Biochemist: The target is a DUF222 domain-containing protein: MDLDRITNPLRLAKGPHQPGTGTGCAMNVISYINGDARITDYPACSARPLAAFVQSCNDLLAGPGGYLTPENSIIALDLGWQTVGTAGVSSRVVHAWVAELLTSPTWGVVQYARITTVKAISDIAELHRRVSRGTMPTLASWHNARDIAIGEASTLVPASNPAGFHALQAAHQSAELIEGRRQASMDDVTGSALRAHMLGTGIDSPSRYALVTSEAIQSWRRLAGLPQAARASRNQPAGGALARTDRHLARTSA

The starting minibinder is: ETKEEREAKDNLENLRAMLKILQARKAAGDYSERTLALIEYTQQQIEAAKANLARLREERRRRQ

The predicted pose of the binder on its target:
Amino acid sequence: MDLDRITNPLRLAKGPHQPGTGTGCAMNVISYINGDARITDYPACSARPLAAFVQSCNDLLAGPGGYLTPENSIIALDLGWQTVGTAGVSSRVVHAWVAELLTSPTWGVVQYARITTVKAISDIAELHRRVSRGTMPTLASWHNARDIAIGEASTLVPASNPAGFHALQAAHQSAELIEGRRQASMDDVTGSALRAHMLGTGIDSPSRYALVTSEAIQSWRRLAGLPQAARASRNQPAGGALARTDRHLARTSA
Amino acid sequence: ETKEEREAKDNLENLRAMLKILQARKAAGDYSERTLALIEYTQQQIEAAKANLARLREERRRRQ
């Protein structure tokens, strides 16, 4: 039992958060509803990359005082809810999702790249797609694609295209995932993609950023074969839904 | 009134506004598990926020 949940109400705010401070982000709420033994902004039921997307969106939606409005709190919570049950997918699903993160026509970071750098990002995305289909590209192929993207990032003046710089960074960091070395991790790839989206869209359009977050979650769910986000339904039994406990969320983890 | 009390009142007001929006969604036909779970969570948080505010007010009275 978590007495802090009972006596210290959680207000949605810009992160990061410590347990028991009376503030948290939407993902802390999902952790609470999931019944985690320790409330964190990485709930056990949610894939870490998707939690990071929701955390970033939550922080963008916070106002100048660092708190979310009621409307923005619900947007962030709706997104956080969509991540429930996304943990524990296969590595093939993760590779397929990384290919989407790089080159999806609706939310891929390639949208921020100059035309001359699109190929470097797309070539790395294709290596990930091959893994998702059961073919492991050679280490030399990964290194060559990575080095091309690093080279293009190195010649770019970041101030001239900051979003494109981070799109290239997400791409070449993702090419290192296969090695098991600690130079780049899935957290790094996700962080670079989020920086690209923040710089390319989020600063000017928080609503577009929320759509990117939703697209990223739905891409993951589709690739993992998970149910789509619950649709609005007037036919659901009212008593059944109202009688459910928060523990049902924990039982739906993959 | 202390700073902590003002913040607790603002939080309670925020939670009540959230509940109003969620209940309007439900009244418009959204009976999704998400909406119902968020209503329940928000109601629990409102009760915790009321208790927290009452505690802060009692602590101020004891110091006076």
């Amino acid at each position: 039992m978590d007495l802090d949940r009972i006596t210290n109400p959680l207000r949605l705010a810009k992160g990061p958060h410590q347990p028991g401070t009376g503030t948290g982000c939407a993902m802390n709420v999902i952790s609470y509803i999931n019944g985690d033994a320790r409330i964190t902004d990485y709930p056990a039921c949610s894939a870490r990359p998707l939690a990071a997307f929701v955390q970033s969106c939550n922080d963008l939606l916070a106002g100048p005082g660092g708190y979310l409005t009621p409307e923005n709190s619900i947007i962030a919570l709706d997104l956080g809810w969509q991540t429930v049950g996304t943990a524990g997918v296969s590595s093939r699903v993760v590779h397929a999702w990384v290919a989407e993160l790089l080159t999806s026509p609706t939310w891929g970071v390639v949208q921020y790249a100059r035309i001359t750098t699109v190929k470097a990002i797309s070539d790395i995305a294709e290596l990930h797609r091959r893994v998702s289909r059961g073919t492991m590209p050679t280490l030399a192929s990964w290194h060559n694609a990575r080095d091309i993207a690093i080279g293009e990032a190195s010649t770019l003046v970041p101030a001239s295209n900051p979003a494109g710089f981070h799109a290239l960074q997400a791409a070449h960091q993702s090419a290192e995932l296969i090695e098991g070395r600690r130079q780049a991790s899935m957290d790094d790839v996700t962080g670079s993609a989020l920086r690209a989206h923040m710089l390319g869209t989020g600063i000017d359009s928080p609503s577009r950023y929320a759509l990117v977050t939703s697209e990223a979650i739905q891409s993951w769910r589709r690739l993992a074969g998970l149910p789509q986000a619950a649709r609005a339904s007037r036919n659901q039994p009212a008593g059944g839904a109202l009688a459910r406990t928060d523990r049902h969320l924990a039982r739906t983890s993959a | 009134e202390t700073k902590e009390e003002r913040e607790a009142k603002d939080n309670l007001e925020n939670l009540r506004a959230m509940l109003k929006i969620l209940q309007a969604r439900k009244a418009a036909g959204d009976y999704s598990e998400r909406t119902l779970a968020l209503i329940e969570y928000t109601q629990q948080q409102i009760e915790a926020a009321k208790a927290n505010l009452a505690r802060l007010r009692e602590e101020r009275r004891r110091r006076q």

Structural biologist: All structures and binding effects here are computed, not measured.

Biochemist: Does binding survive mutating the binder's asparagine 14 to valine, alanine 37 to threonine and glutamine 45 to histidine?

Structural biologist: No, it is predicted to weaken. Thr37 adds contact with target Ile33, but Val14 only grazes target Pro70, and His45 trades a hydrogen bond to the target's Leu10 backbone for packing against Thr7. The starting design remains the template, our best so far.

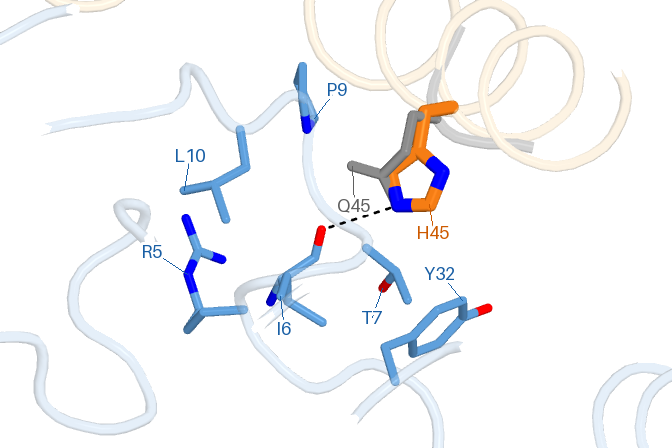
Glutamine 45 to histidine, old side chain gray and new orange, with target residues including Thr7 and Leu10 in blue. The close-ups each come from a single predicted structure, whose polar contacts are dashed; the description keeps to bonds found in a majority of the models.

Biochemist: How does the glycine 29 to alanine mutant rank against the template?

Structural biologist: Below it in predicted binding. Neither loop residue holds a target contact. The binder shifts, but the contacts don't explain the loss.

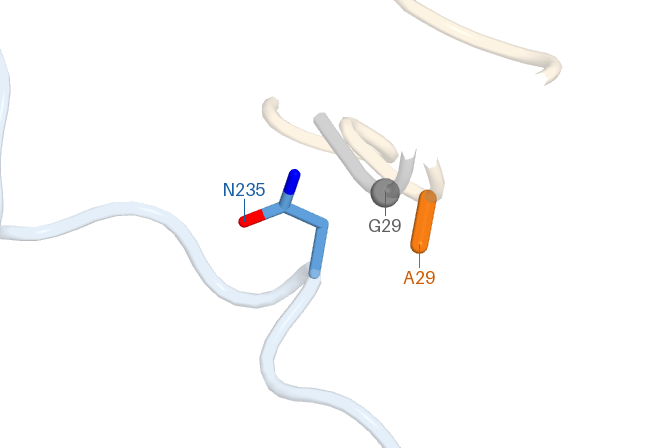
Glycine 29 to alanine, superimposed near target Asn235.

Biochemist: Predict which way glutamine 44 to leucine shifts affinity.

Structural biologist: Upward; modelled affinity rises, making this the template. Gln44 brushes target Tyr32 and Leu44 has no lasting contact, so the benefit may be indirect. The binder resettles, its Asn11 hydrogen-bonding to target Arg11 and its Tyr41 to the target's Pro9 backbone, while its Gln45 releases target Leu10.

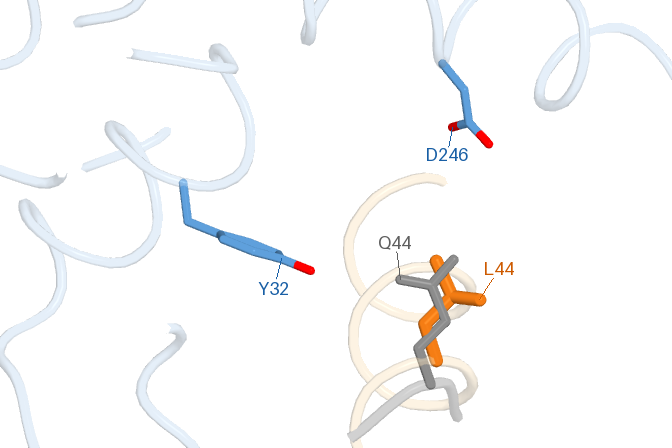
Glutamine 44 to leucine, with target Tyr32 and Asp246.

Biochemist: Tell me whether asparagine 14 to serine, arginine 25 to phenylalanine and leucine 38 to isoleucine leave binding better or worse.

Structural biologist: Far worse, by prediction. Ile38 still meets target Leu77, but the shorter Ser14 scarcely reaches target Arg11 and Pro70, and uncharged Phe25 loses the salt bridge to target Asp78.

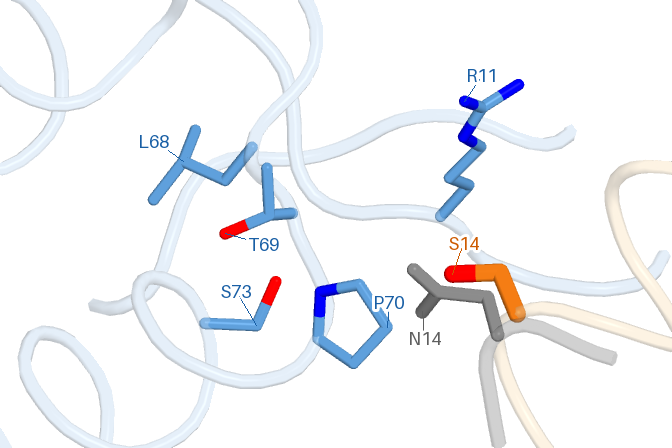
Asparagine 14 to serine, with target Arg11 and Pro70.

Biochemist: Does arginine 25 to glutamate cost us anything?

Structural biologist: Yes, predicted binding weakens. The salt bridge to target Asp78 disappears, and Glu25 merely skims target Ile74. A negative charge probably suits that acidic neighbour poorly.

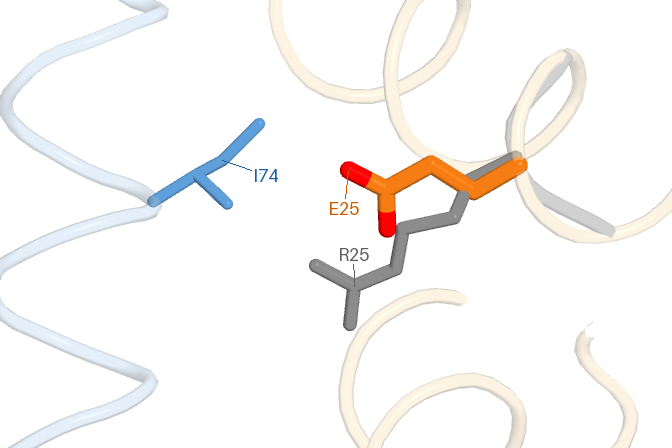
Arginine 25 to glutamate, superimposed near target Ile74.

Biochemist: Does binding survive arginine 25 to glutamate combined with arginine 34 to histidine and alanine 37 to valine?

Structural biologist: No, it weakens in the model. Glu25 and His34 find target Arg244, and Val37 stays against target Trp81. However, both salt bridges to target Asp78 give way to a hydrogen bond from His34, probably a poorer match.

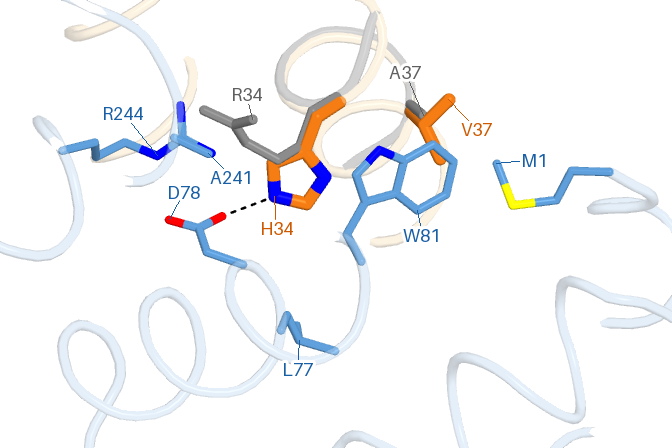
Arginine 34 to histidine and alanine 37 to valine, superimposed near target Asp78, Trp81 and Arg244.

Biochemist: Where does a mutant with asparagine 11 to aspartate, leucine 22 to tyrosine and glutamate 33 to glycine rank?

Structural biologist: Below the template in computed binding. Asp11 gains a salt bridge to target Arg11 and Tyr22 keeps contact with target Ile74, but Gly33 largely loses glutamate's packing against target Trp81. Glycine may also loosen the second helix.

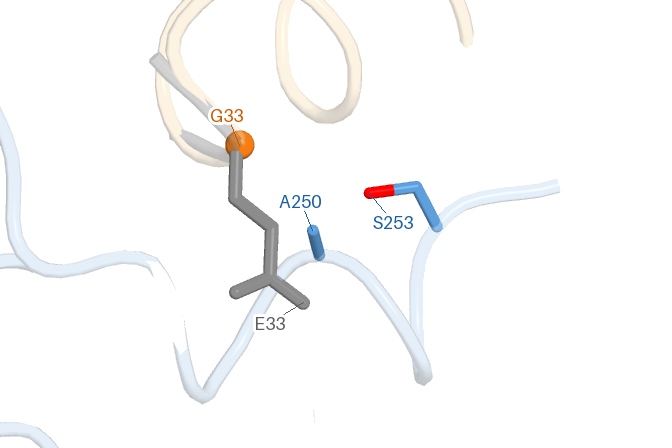
Glutamate 33 to glycine, superimposed near target Ala250 and Ser253.

Biochemist: Which way does alanine 49 to leucine move affinity?

Structural biologist: Downward, by prediction. Either residue only brushes target Leu10, so the cause may lie elsewhere: binder Gln45 loses hydrogen bonds to target Asn8 and Pro9.

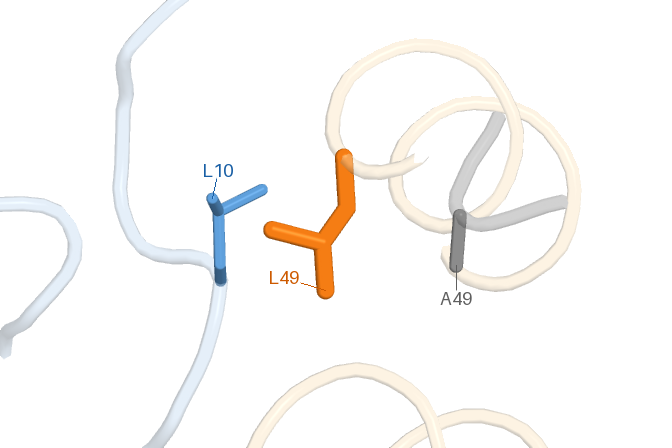
Alanine 49 to leucine, with target Leu10.

Biochemist: Is binding better or worse with asparagine 11 to phenylalanine, tyrosine 31 to asparagine and leucine 38 to asparagine?

Structural biologist: Worse, as modelled. Phe11 lies along the target's Pro9 to Arg11 loop without asparagine's hydrogen bond, and binder position 31 loses faint contacts. Asn38 swaps packing against target Leu77 for a hydrogen bond to Trp81, perhaps a poor exchange on a hydrophobic surface.

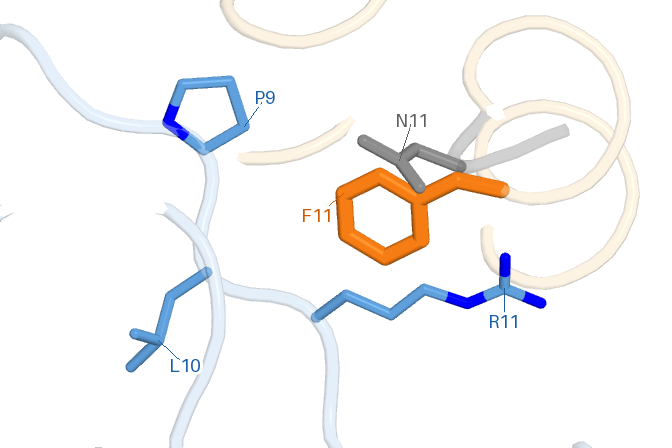
Asparagine 11 to phenylalanine, with target Pro9, Leu10 and Arg11.

Biochemist: Is there a cost to alanine 17 to tryptophan, leucine 22 to phenylalanine and alanine 37 to isoleucine?

Structural biologist: Yes, a large predicted loss. The original residues rest against target Pro70, Ile74 and Trp81 respectively. Bulkier replacements might crowd the interface, but no reliable bound arrangement emerges to check that.

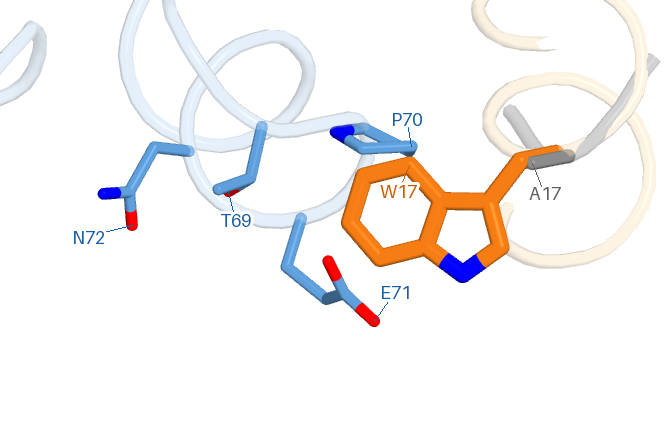
Alanine 17 to tryptophan, overlaid on the template's pose near target Pro70 and Glu71.

Biochemist: Does binding survive asparagine 11 to serine, leucine 22 to phenylalanine and leucine 38 to valine?

Structural biologist: No, it is expected to weaken sharply. Ser11 loses the hydrogen bond to target Arg11. Phe22 reaches target Leu77, but the smaller Val38 leaves it, and binder Ile21 slips off target Pro70 and Glu71.

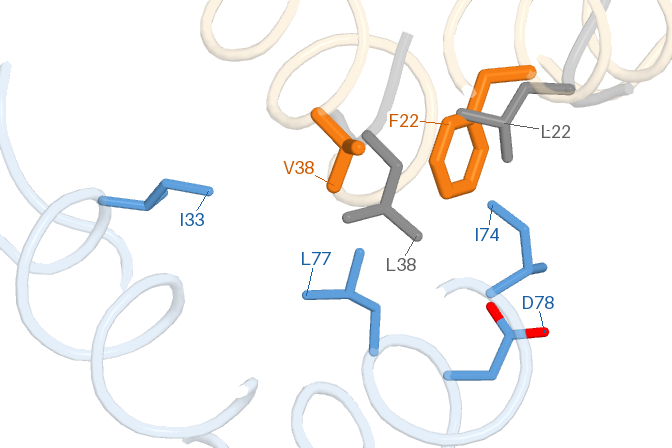
Leucine 22 to phenylalanine and leucine 38 to valine, with target Ile33, Ile74 and Leu77.

Biochemist: How do leucine 22 to tryptophan, alanine 28 to tryptophan and glutamate 40 to asparagine rank together?

Structural biologist: Far below the template in predicted binding. Binder positions 28 and 40 lose only glancing contacts. Trp22 extends from target Ile74 to Leu77, while the binder loses contacts with target Arg11 and Pro70, possibly displaced by the added bulk.

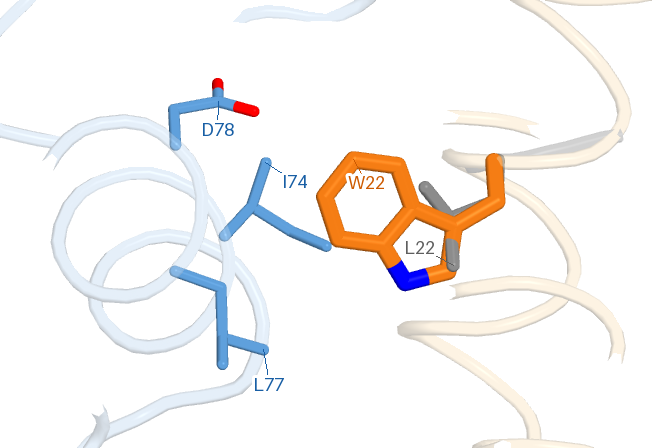
Leucine 22 to tryptophan, superimposed near target Ile74, Leu77 and Asp78.

Biochemist: Predict the affinity shift for tyrosine 31 to threonine, arginine 34 to lysine and leucine 36 to methionine.

Structural biologist: Downward, in the model. Lys34 keeps the salt bridge to target Asp78 but packs less against it. Thr31 loses light contacts, and Met36 leaves target Leu242. Conserving the charge apparently isn't enough in this combination.

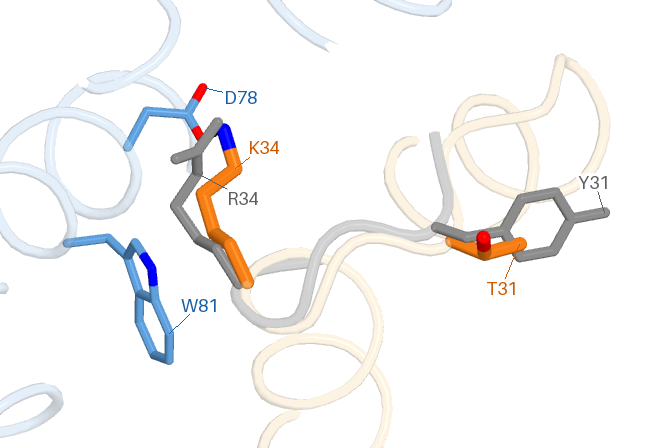
Arginine 34 to lysine and tyrosine 31 to threonine, superimposed with target Asp78 and Trp81.

Biochemist: Do asparagine 11 to tryptophan, methionine 18 to tyrosine and tyrosine 41 to leucine leave binding better or worse?

Structural biologist: Far worse, by prediction. In the template, Asn11 hydrogen-bonds to target Arg11, Met18 nestles among target Pro70, Ser73 and Ile74, and Tyr41 covers target Val29, Tyr32 and Ile33. The mutant cannot be placed with confidence, so which change matters is unclear.

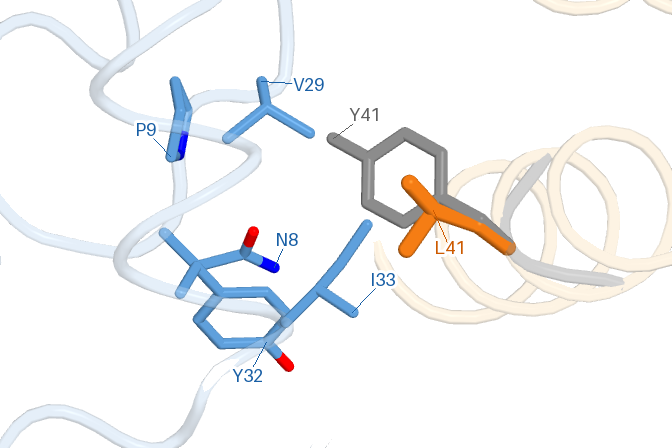
Tyrosine 41 to leucine, overlaid on the template's pose near target Val29, Tyr32 and Ile33.

Biochemist: Do asparagine 11 to histidine, asparagine 14 to aspartate and leucine 38 to phenylalanine cost us anything?

Structural biologist: No, predicted binding improves, and this becomes the template. His11 trades a hydrogen bond for packing along target Pro9, Leu10 and Arg11, while Asp14 turns contact with that arginine into a salt bridge. Phe38 reaches beyond target Leu77 to Ile30, Ile33 and Trp81, a hydrophobic patch that plausibly suits its ring. No mutation can be credited alone.

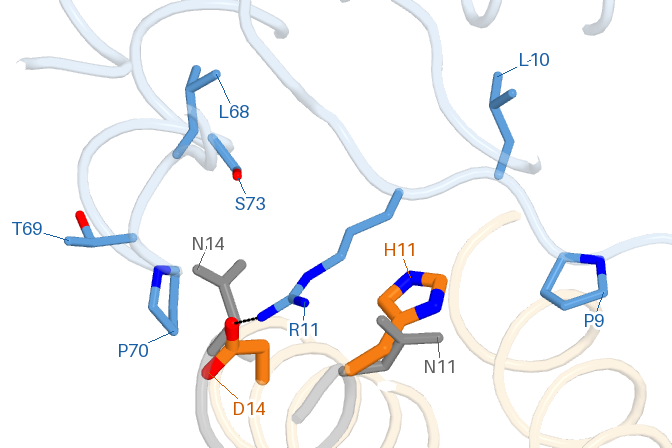
Asparagine 14 to aspartate and asparagine 11 to histidine, with target Pro9, Leu10, Arg11 and Pro70.

Biochemist: Does binding survive histidine 11 to phenylalanine, arginine 34 to aspartate and phenylalanine 38 to alanine?

Structural biologist: No, computed binding falls steeply. Phe11 preserves histidine's contacts, but Asp34 pairs with target Arg244 instead of Asp78, and Ala38 leaves the hydrophobic patch altogether. Those losses seem the likelier causes.

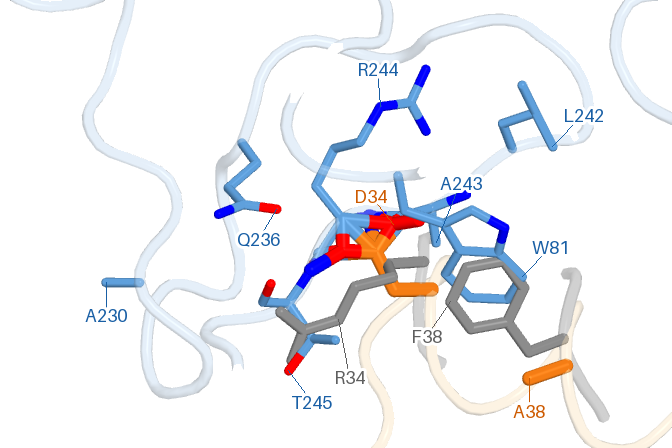
Arginine 34 to aspartate and phenylalanine 38 to alanine, with target Trp81 and Arg244.

Biochemist: Where does a mutant with leucine 22 to tyrosine, tyrosine 41 to valine and alanine 48 to glutamine rank?

Structural biologist: Below the template in modelled binding. Tyr22 and Gln48 retain target Ile74 and Pro9 respectively. Val41 exchanges target Val29 for Ile33, and binder Ile21 loses target Pro70 and Glu71, suggesting a poorer overall fit.

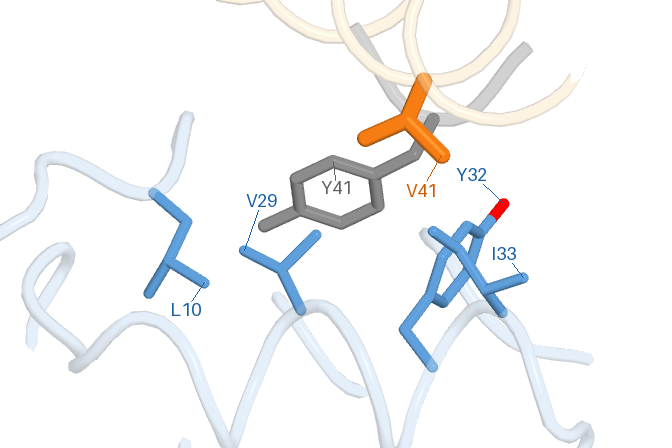
Tyrosine 41 to valine, with target Val29, Tyr32 and Ile33.

Biochemist: Which way does isoleucine 21 to leucine shift affinity?

Structural biologist: Neither; predicted affinity is about unchanged, and the template stays. These similarly sized hydrophobic residues both meet target Pro70, Glu71 and Ile74.

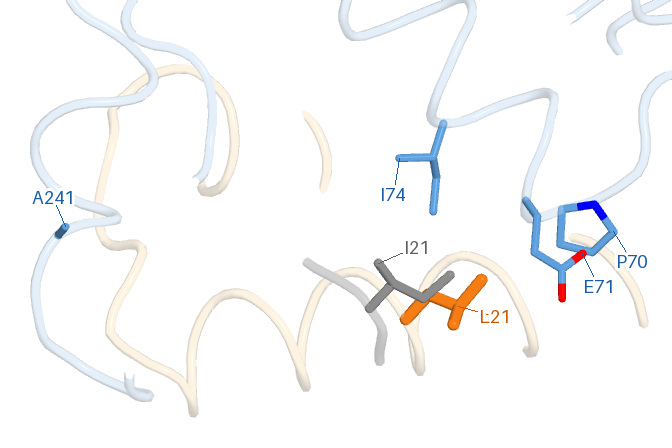
Isoleucine 21 to leucine, with target Pro70, Glu71 and Ile74.

Biochemist: Which design is best overall?

Structural biologist: The one carrying His11, Asp14, Phe38 and Leu44, predicted to bind far better than the start: ETKEEREAKDHLEDLRAMLKILQARKAAGDYSERTLAFIEYTQLQIEAAKANLARLREERRRRQ

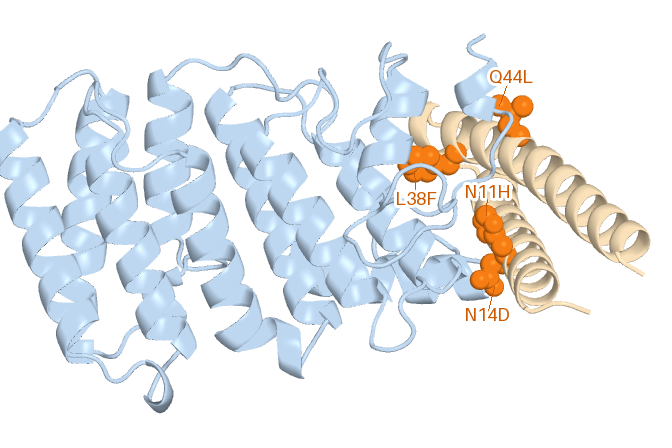
The final complex, target pale blue and binder pale orange, with mutated side chains as orange spheres.

Biochemist: What does this target want from a binder?

Structural biologist: The predictions favor a hydrophobic centre flanked by complementary charges. On the binder's first helix, Met18, Leu22 and isoleucine or leucine at 21 cover the target's Pro70 to Ile74 stretch. On the second, aromatic Phe38 and Tyr41 cover the patch around target Val29, Ile33, Leu77 and Trp81. Binder Arg25 and Arg34 pair with target Asp78, and binder Asp14 with target Arg11. The binder's His11 and Gln45 hold the target's Pro9 loop, and leucine is favored at 44, apparently indirectly.

They disfavor an acid at binder position 25, alanine at 29 and leucine at 49. With less certainty, because the mutations come in groups, they also argue against a small or polar residue at 38, losing the positive charge at 34, shrinking 41, or adding bulk at 17, 18, 22 and 37.